# Reading the interface between a minibinder and a PIN domain protein

The starting design is an 83-residue minibinder that lays two helices, and the loop between them, against its target, a PIN domain-containing protein from Eubacteriales.

Starting binder: QSEESRIRFIVEQGRKFAERGSDLKRFLRFLKLKLGLAHERLLRLVEKAAARAKESKAREFLERVAEEVEEEYLAELEAEEEQ

Target: MVVLDANVILRYLLNDNEAMAREAESIIKTEVTMVPIEVIAEVVYVLKGVYSVDGNKIRDALMEFLSEVTVAEKEVIQVGLDAYAENNLDFVDCILYAYSCVKKYDIKTFDKKLNKLLSR

In silico complex, binder last:
């Protein structure tokens, strides 16, 4: 099993370095790959902050990408991506919201935006 | 970015993806991330790129991409009707 870092995923998604993108594609096609949730969050952060990709486009791209790799808590990530596309809220906070929805965890936070979303 | 530069980008990238045998859905995801365009506009540009492609393999690849974008656009319109 191979763990992917955020840079490998970004080259794969953006194809902005052809050699690295080809290598990333080969790894994903030929290896059993795993992506930790914190790496997904880094990818979201970079796509938003560095590449100015809209949240709905990030959700769509990553929702499709999740079918190509192994992730723990896939449903939590999917619910978090949907929340991220629909709300002006940090992705990590969207993941906390997703844990509340999927796992029924009680979420304690001081963030007013997140508390508003949790109270729905 | 001009429409002409976007078409040239799609033609060149389509050639590269087709040449290495990359998945059509991967290419479409790449275009969506890079261009950020609505389905209707993206469809128009991909169709123009397909028409401009010099190599038959690249042209056929881009034609299949255009078909996929069109299917997504039609599905989007149907979802809007049901609301």

The binder's helix 1 faces the target's Asn15, Glu18 and Arg22, and its loop reaches the target's Glu25. Helix 2 covers the target's Tyr12, Leu13, Leu14 and Ala61, while the binder's Arg29 forms salt bridges with the target's Glu64 and Glu68.

However believable they look, all structures and binding effects here are computed, and none is measured. Each round makes one replacement in the binder and compares it with the current lead, which at first is the starting design.

## Helix 2 and the surface beneath it

Round 1. The binder's Lys25 only grazes the target's Glu64. What does Lys25Tyr do?

Result: The predicted effect is neutral, and the starting design remains the lead. Tyrosine grazes Glu64 just as lightly, so this position probably contributes little with either side chain.

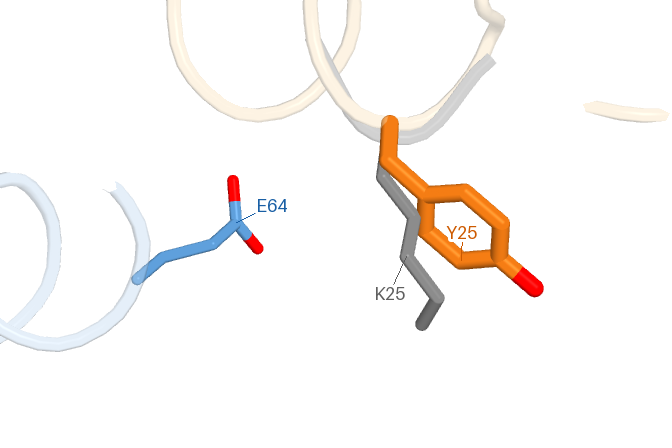
Lys25Tyr near the target's Glu64, with the old side chain in gray, the new one in orange and target residues in blue. Dashes in these pictures mark polar contacts in a single prediction; the text goes by what most predictions agree on, which may be fewer bonds.

Round 2. The binder's Phe30 rests against the target's Leu14 and Asn15. How does the larger ring of Phe30Trp fare?

Result: It comes out far behind in the prediction and is dropped. The complex cannot be modelled with confidence, so there are no new contacts to read. Tryptophan may simply be too bulky for this spot.

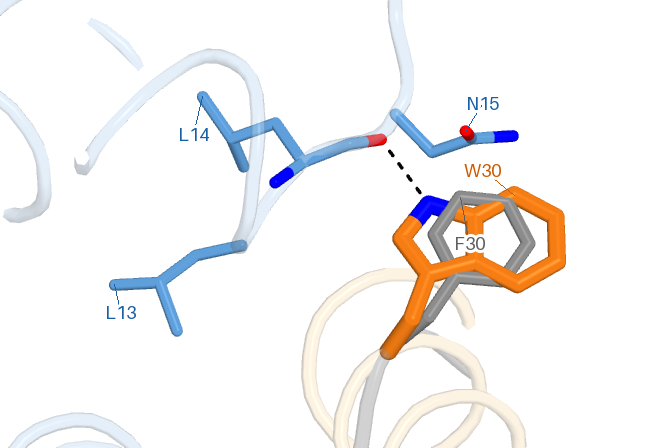
Phe30Trp with the target's Leu13, Leu14 and Asn15.

Round 3. Phe30Met exchanges the same ring, on the target's Leu14 and Asn15, for a flexible chain. What follows?

Result: Computed binding goes up sharply, and this becomes the current lead. Met30 packs against Leu14 alone, but other binder residues gain contacts with the target: Arg20 a salt bridge to Glu18, Arg26 a hydrogen bond to Asn15, and Leu33 packing against Leu14. A slimmer side chain probably lets the helices settle better than either ring allows.

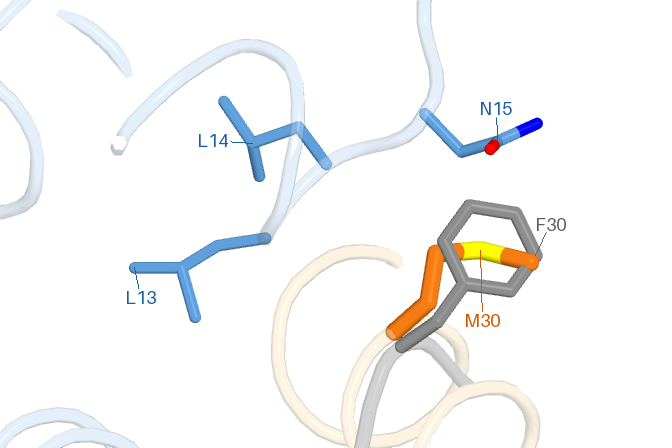
Phe30Met with the target's Leu13, Leu14 and Asn15.

Round 4. The binder's Arg26 lies against the target's Tyr12 and Glu25, hydrogen-bonds to Asn15 and the Tyr12 backbone, and forms a salt bridge with Glu25. Where does Arg26Lys, which keeps the charge, leave the design?

Result: It is inferior by the score and is not kept. Lysine retains the salt bridge and still packs and hydrogen-bonds with Tyr12, but loses the Asn15 bond and the packing on Glu25. A backbone hydrogen bond between the binder's Leu37 and the target's Lys57 also goes. Arginine's broad, flat tip can apparently serve more partners than a single amine.

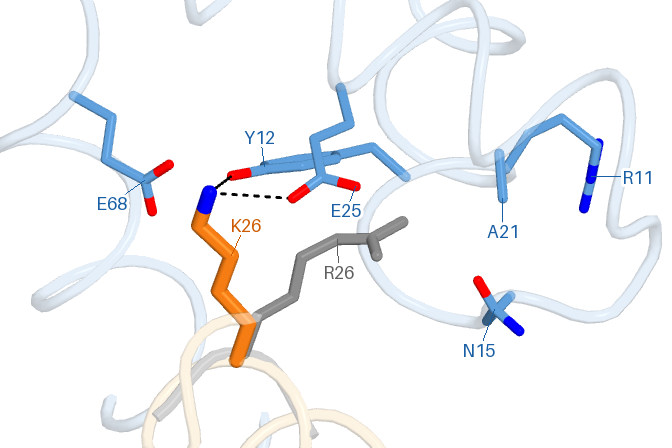
Arg26Lys with the target's Tyr12, Asn15, Ala21 and Glu25.

Round 5. The binder's Leu33 sits on the target's Leu13, Leu14 and Ala61. What is the effect of shortening it with Leu33Val?

Result: The predicted effect is negative, so leucine stays. Valine leaves that patch and touches the target's Val53 instead, while the binder's Arg20 loses its hydrogen bond to the target's Asn15. This nonpolar patch seems to need leucine's reach.

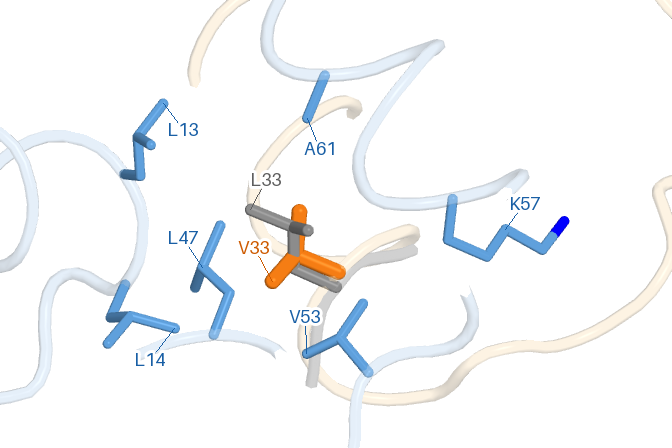
Leu33Val with the target's Leu13, Leu14, Val53 and Ala61.

## Helix 1 beside Asn15, Glu18 and Arg22

Round 6. The binder's Gln13 hydrogen-bonds to the target's Asn15. What happens when Gln13Lys puts a positive charge there?

Result: The design comes out ahead in the prediction and becomes the current lead. Lys13 bonds to the Asn15 backbone and forms a salt bridge with the target's Glu18, which the binder's Lys16 also packs against and pairs with. The hydrogen bonds from the binder's Arg20 to Asn15 and from its Leu37 to the target's Lys57 are lost, but the charge pairing seems to outweigh them.

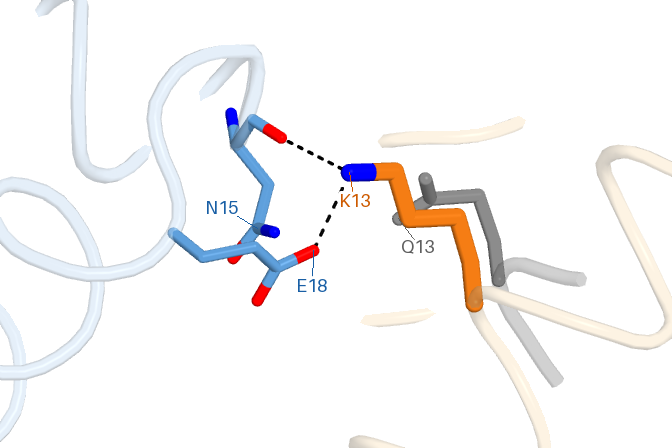
Gln13Lys with the target's Asn15 and Glu18.

Round 7. The binder's Lys13 now links the target's Asn15 backbone and Glu18. How does Lys13Tyr compare?

Result: It is computed to be strongly unfavorable, and lysine stays. Tyrosine hardly reaches Asn15 and cannot form the salt bridge. The binder's Lys16 also stops packing on Glu18, and its Ser22 loses a hydrogen bond to the target's Glu25. A bulky, uncharged ring appears poorly suited to this polar site.

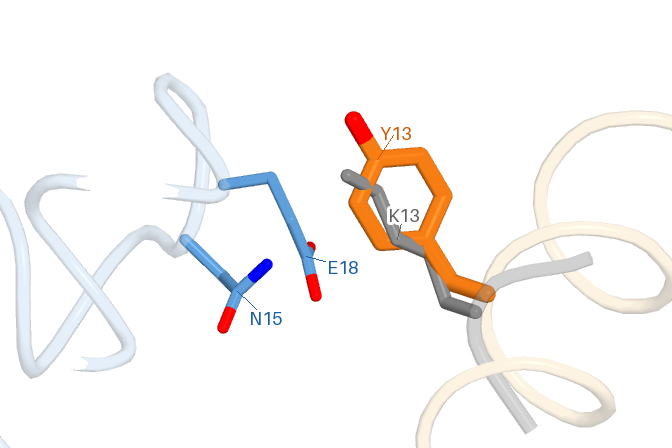
Lys13Tyr with the target's Asn15 and Glu18.

Round 8. The binder's Phe17 leans on the target's Asn15. What comes of adding a hydroxyl with Phe17Tyr?

Result: Computed binding goes down steeply, and the replacement is discarded. Tyr17 keeps the packing and even hydrogen-bonds to Asn15, but the binder's Arg26 loses its own bond to that residue, and its Ser22 lets go of the target's Glu25. The hydroxyl may compete with Arg26, a reminder that a new hydrogen bond can cost existing ones.

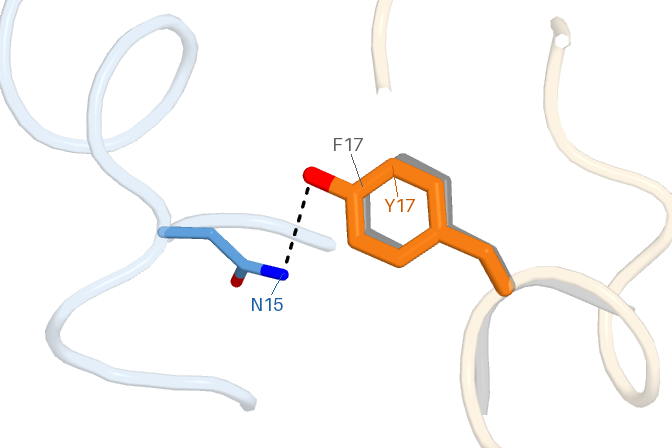
Phe17Tyr with the target's Asn15.

Round 9. The binder's Arg20 forms a salt bridge with the target's Glu18 and lies along the target's Arg22. What does Arg20Phe change?

Result: The two designs come out about level in the prediction, and the lead is unchanged. Phe20 still packs on Arg22. Neither it nor the binder's Lys16 has a salt bridge to Glu18, while the binder's Lys34 gains one with the target's Asp16. These changes may roughly cancel.

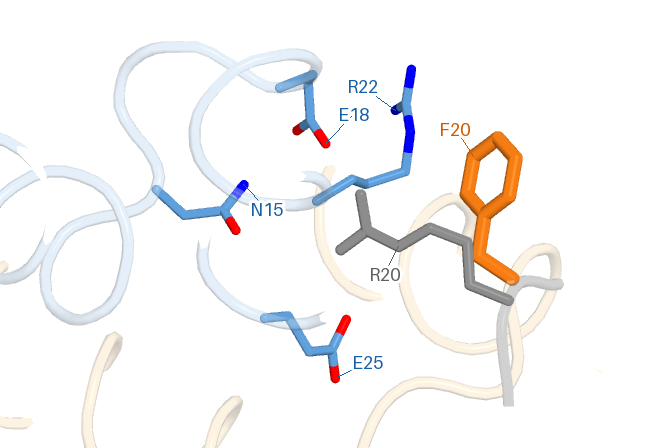
Arg20Phe with the target's Asn15, Glu18, Arg22 and Glu25.

Round 10. Again the binder's Arg20 starts out paired with the target's Glu18 and resting on its Arg22. How does the branched side chain of Arg20Ile do?

Result: It is inferior by the score, so arginine remains. Isoleucine has no salt bridge and only brushes Arg22. Since phenylalanine also lacks the charge, the missing packing is a likely cause.

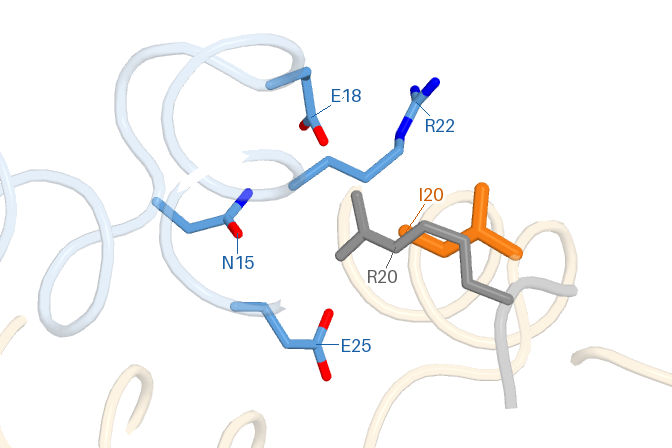
Arg20Ile with the target's Asn15, Glu18, Arg22 and Glu25.

## From the Leu14 patch across to Glu25

Round 11. On helix 2, the binder's Lys34 packs against the target's Leu14. What does Lys34Arg make of that contact?

Result: The replacement is computed to be favorable and joins the current lead. Arg34 keeps the packing and adds a hydrogen bond to the Leu14 backbone, although the binder's Lys16 loses its salt bridge to the target's Glu18. Arginine's longer reach probably brings a hydrogen-bond donor to the backbone oxygen.

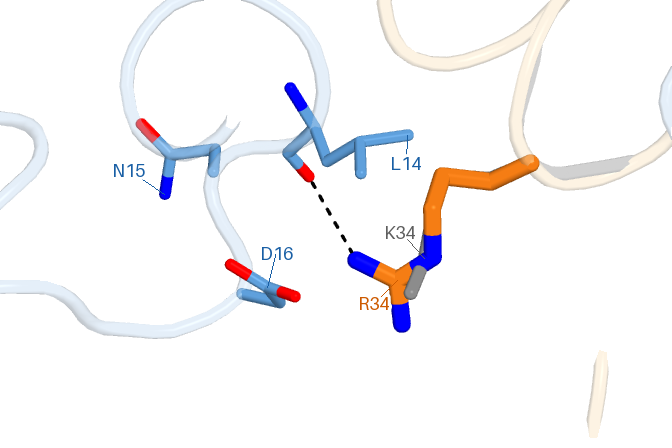
Lys34Arg with the target's Leu14, Asn15 and Asp16.

Round 12. The binder's Arg20 pairs with the target's Glu18, but packing on the target's Arg22 puts it close to another positive charge. What happens with the neutral Arg20Gln?

Result: Computed binding stays about where it was, and the lead keeps arginine. Glutamine gives up both the attraction and the repulsion but still packs on Arg22, and the binder's Arg26 gains a hydrogen bond to the backbone of the target's Ala21. This supports the inference that contact with Arg22 matters more here than charge.

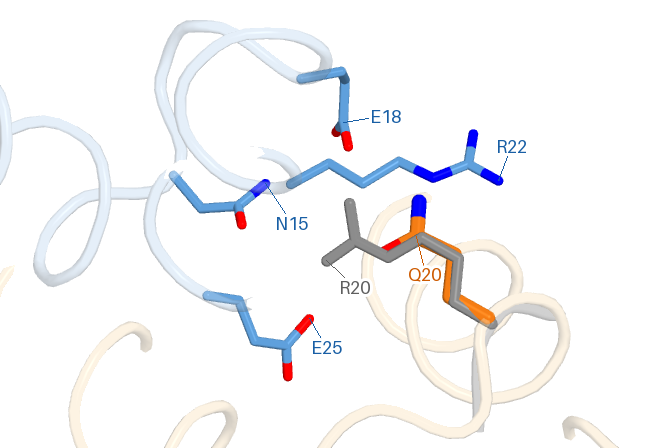
Arg20Gln with the target's Asn15, Glu18, Arg22 and Glu25.

Round 13. The binder's Arg26 engages the target's Tyr12, Asn15 and Glu25, the last through a salt bridge. How does Arg26Tyr perform among these partners?

Result: It comes out behind in the prediction and is set aside. Tyrosine reproduces the packing and hydrogen bonds, but not the salt bridge. New hydrogen bonds even form from the binder's Lys13, Arg29 and Arg34 to the target's Asn15, Tyr12 and Asn15 backbone, respectively. Together with the lysine result, this suggests that the site wants both charge and a broad set of contacts.

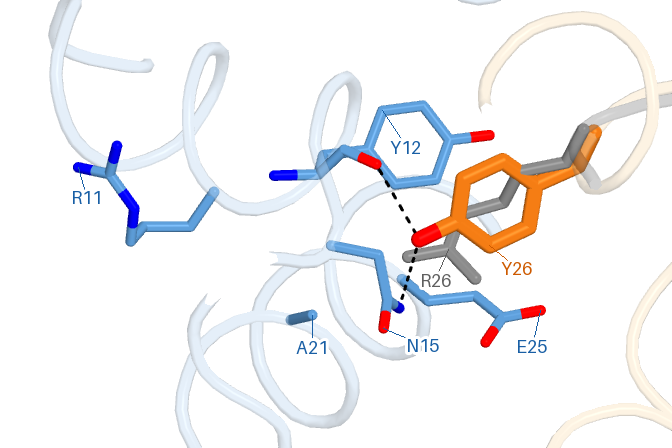
Arg26Tyr with the target's Tyr12, Asn15, Ala21 and Glu25.

Round 14. The binder's Lys13 bonds to the target's Asn15 backbone and pairs with its Glu18. What does reversing the charge with Lys13Asp do?

Result: The predicted effect is negative, and the lead stands. Aspartate scarcely touches Asn15 and cannot pair with the acidic Glu18. As with tyrosine, losing the long, positive side chain is the likely cost, though these contacts do not explain why tyrosine fares worse still.

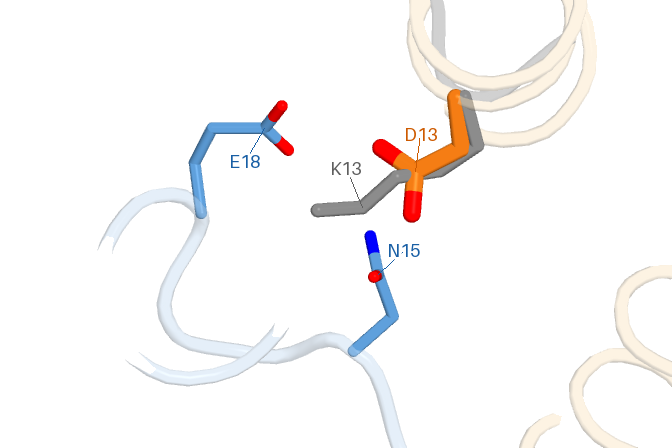
Lys13Asp with the target's Asn15 and Glu18.

Round 15. Arg26Phe places a plain ring where the binder's arginine meets the target's Tyr12, Asn15 and Glu25. How does it turn out?

Result: It is far inferior by the score and is dropped. No reliable binding arrangement emerges. Phenylalanine offers neither lysine's charge nor tyrosine's hydroxyl, which may explain why it falls further than both.

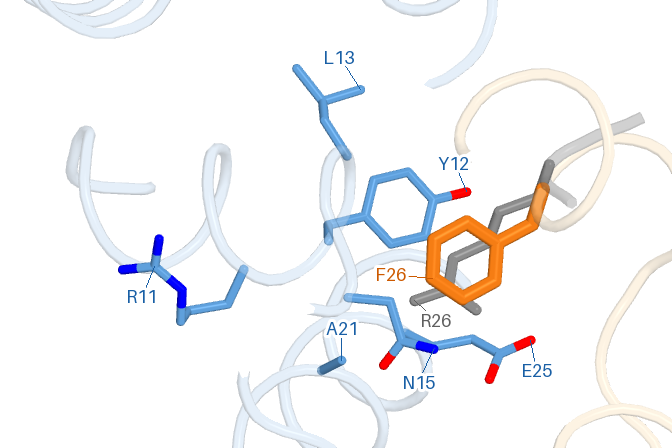
Arg26Phe with the target's Tyr12, Asn15, Ala21 and Glu25.

Round 16. In the binder's loop, Ser22 hydrogen-bonds to the target's Glu25. What is the effect of Ser22Asp?

Result: The predicted effect is negligible, and serine stays. Asp22 sits near the like-charged Glu25, and the binder's Arg20 loses its salt bridge to the target's Glu18. However, the binder's Asp23 gains one with the target's Lys29, which may offset the losses.

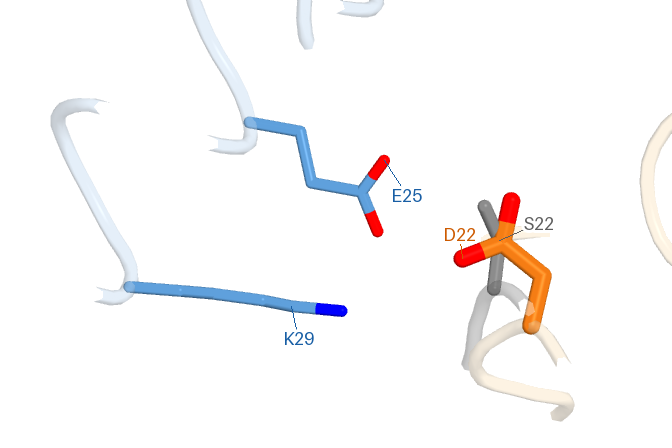
Ser22Asp with the target's Glu25 and Lys29.

## What the target asks of a binder

The best design overall carries Phe30Met, Gln13Lys and Lys34Arg. It comes out far ahead of the start in the prediction, and its interface is modelled with confidence.

Final binder: QSEESRIRFIVEKGRKFAERGSDLKRFLRMLKLRLGLAHERLLRLVEKAAARAKESKAREFLERVAEEVEEEYLAELEAEEEQ

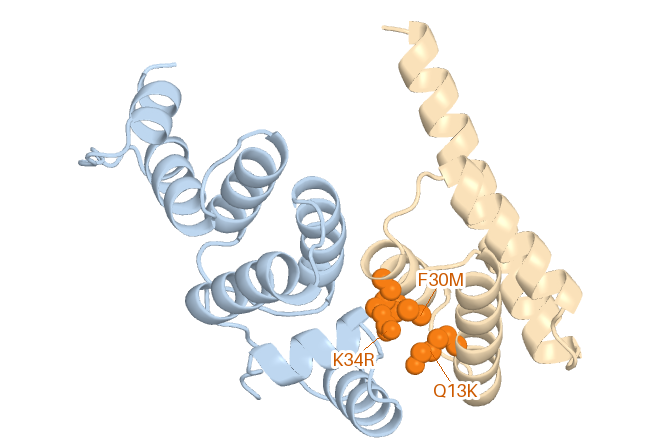
The whole final complex, with the target in pale blue, the binder in pale orange and the side chains that differ from the start as orange spheres.

Over the target's Leu13, Leu14 and Ala61, the predictions favor well-fitted nonpolar side chains on the binder: flexible methionine at position 30 and leucine at 33. Around that patch they favor long, positive ones: Lys13 for the target's Glu18 and Asn15 backbone, Arg26 for its Tyr12, Asn15 and Glu25, and Arg34 for its Leu14 backbone. The binder's Phe17 is favored over tyrosine against Asn15. Its Arg29 pairs with the target's Glu64 and Glu68 in both the starting and final models, but no replacement tests it.

Binder position 20 accepts varied side chains, apparently as long as they pack on the target's Arg22, and positions 22 and 25 each tolerate the one replacement tried. The predictions advise against aromatic rings at binder positions 13, 26 and 30, a hydroxyl on the ring at 17, aspartate at 13, lysine at 26, and short, branched side chains such as isoleucine at 20 and valine at 33.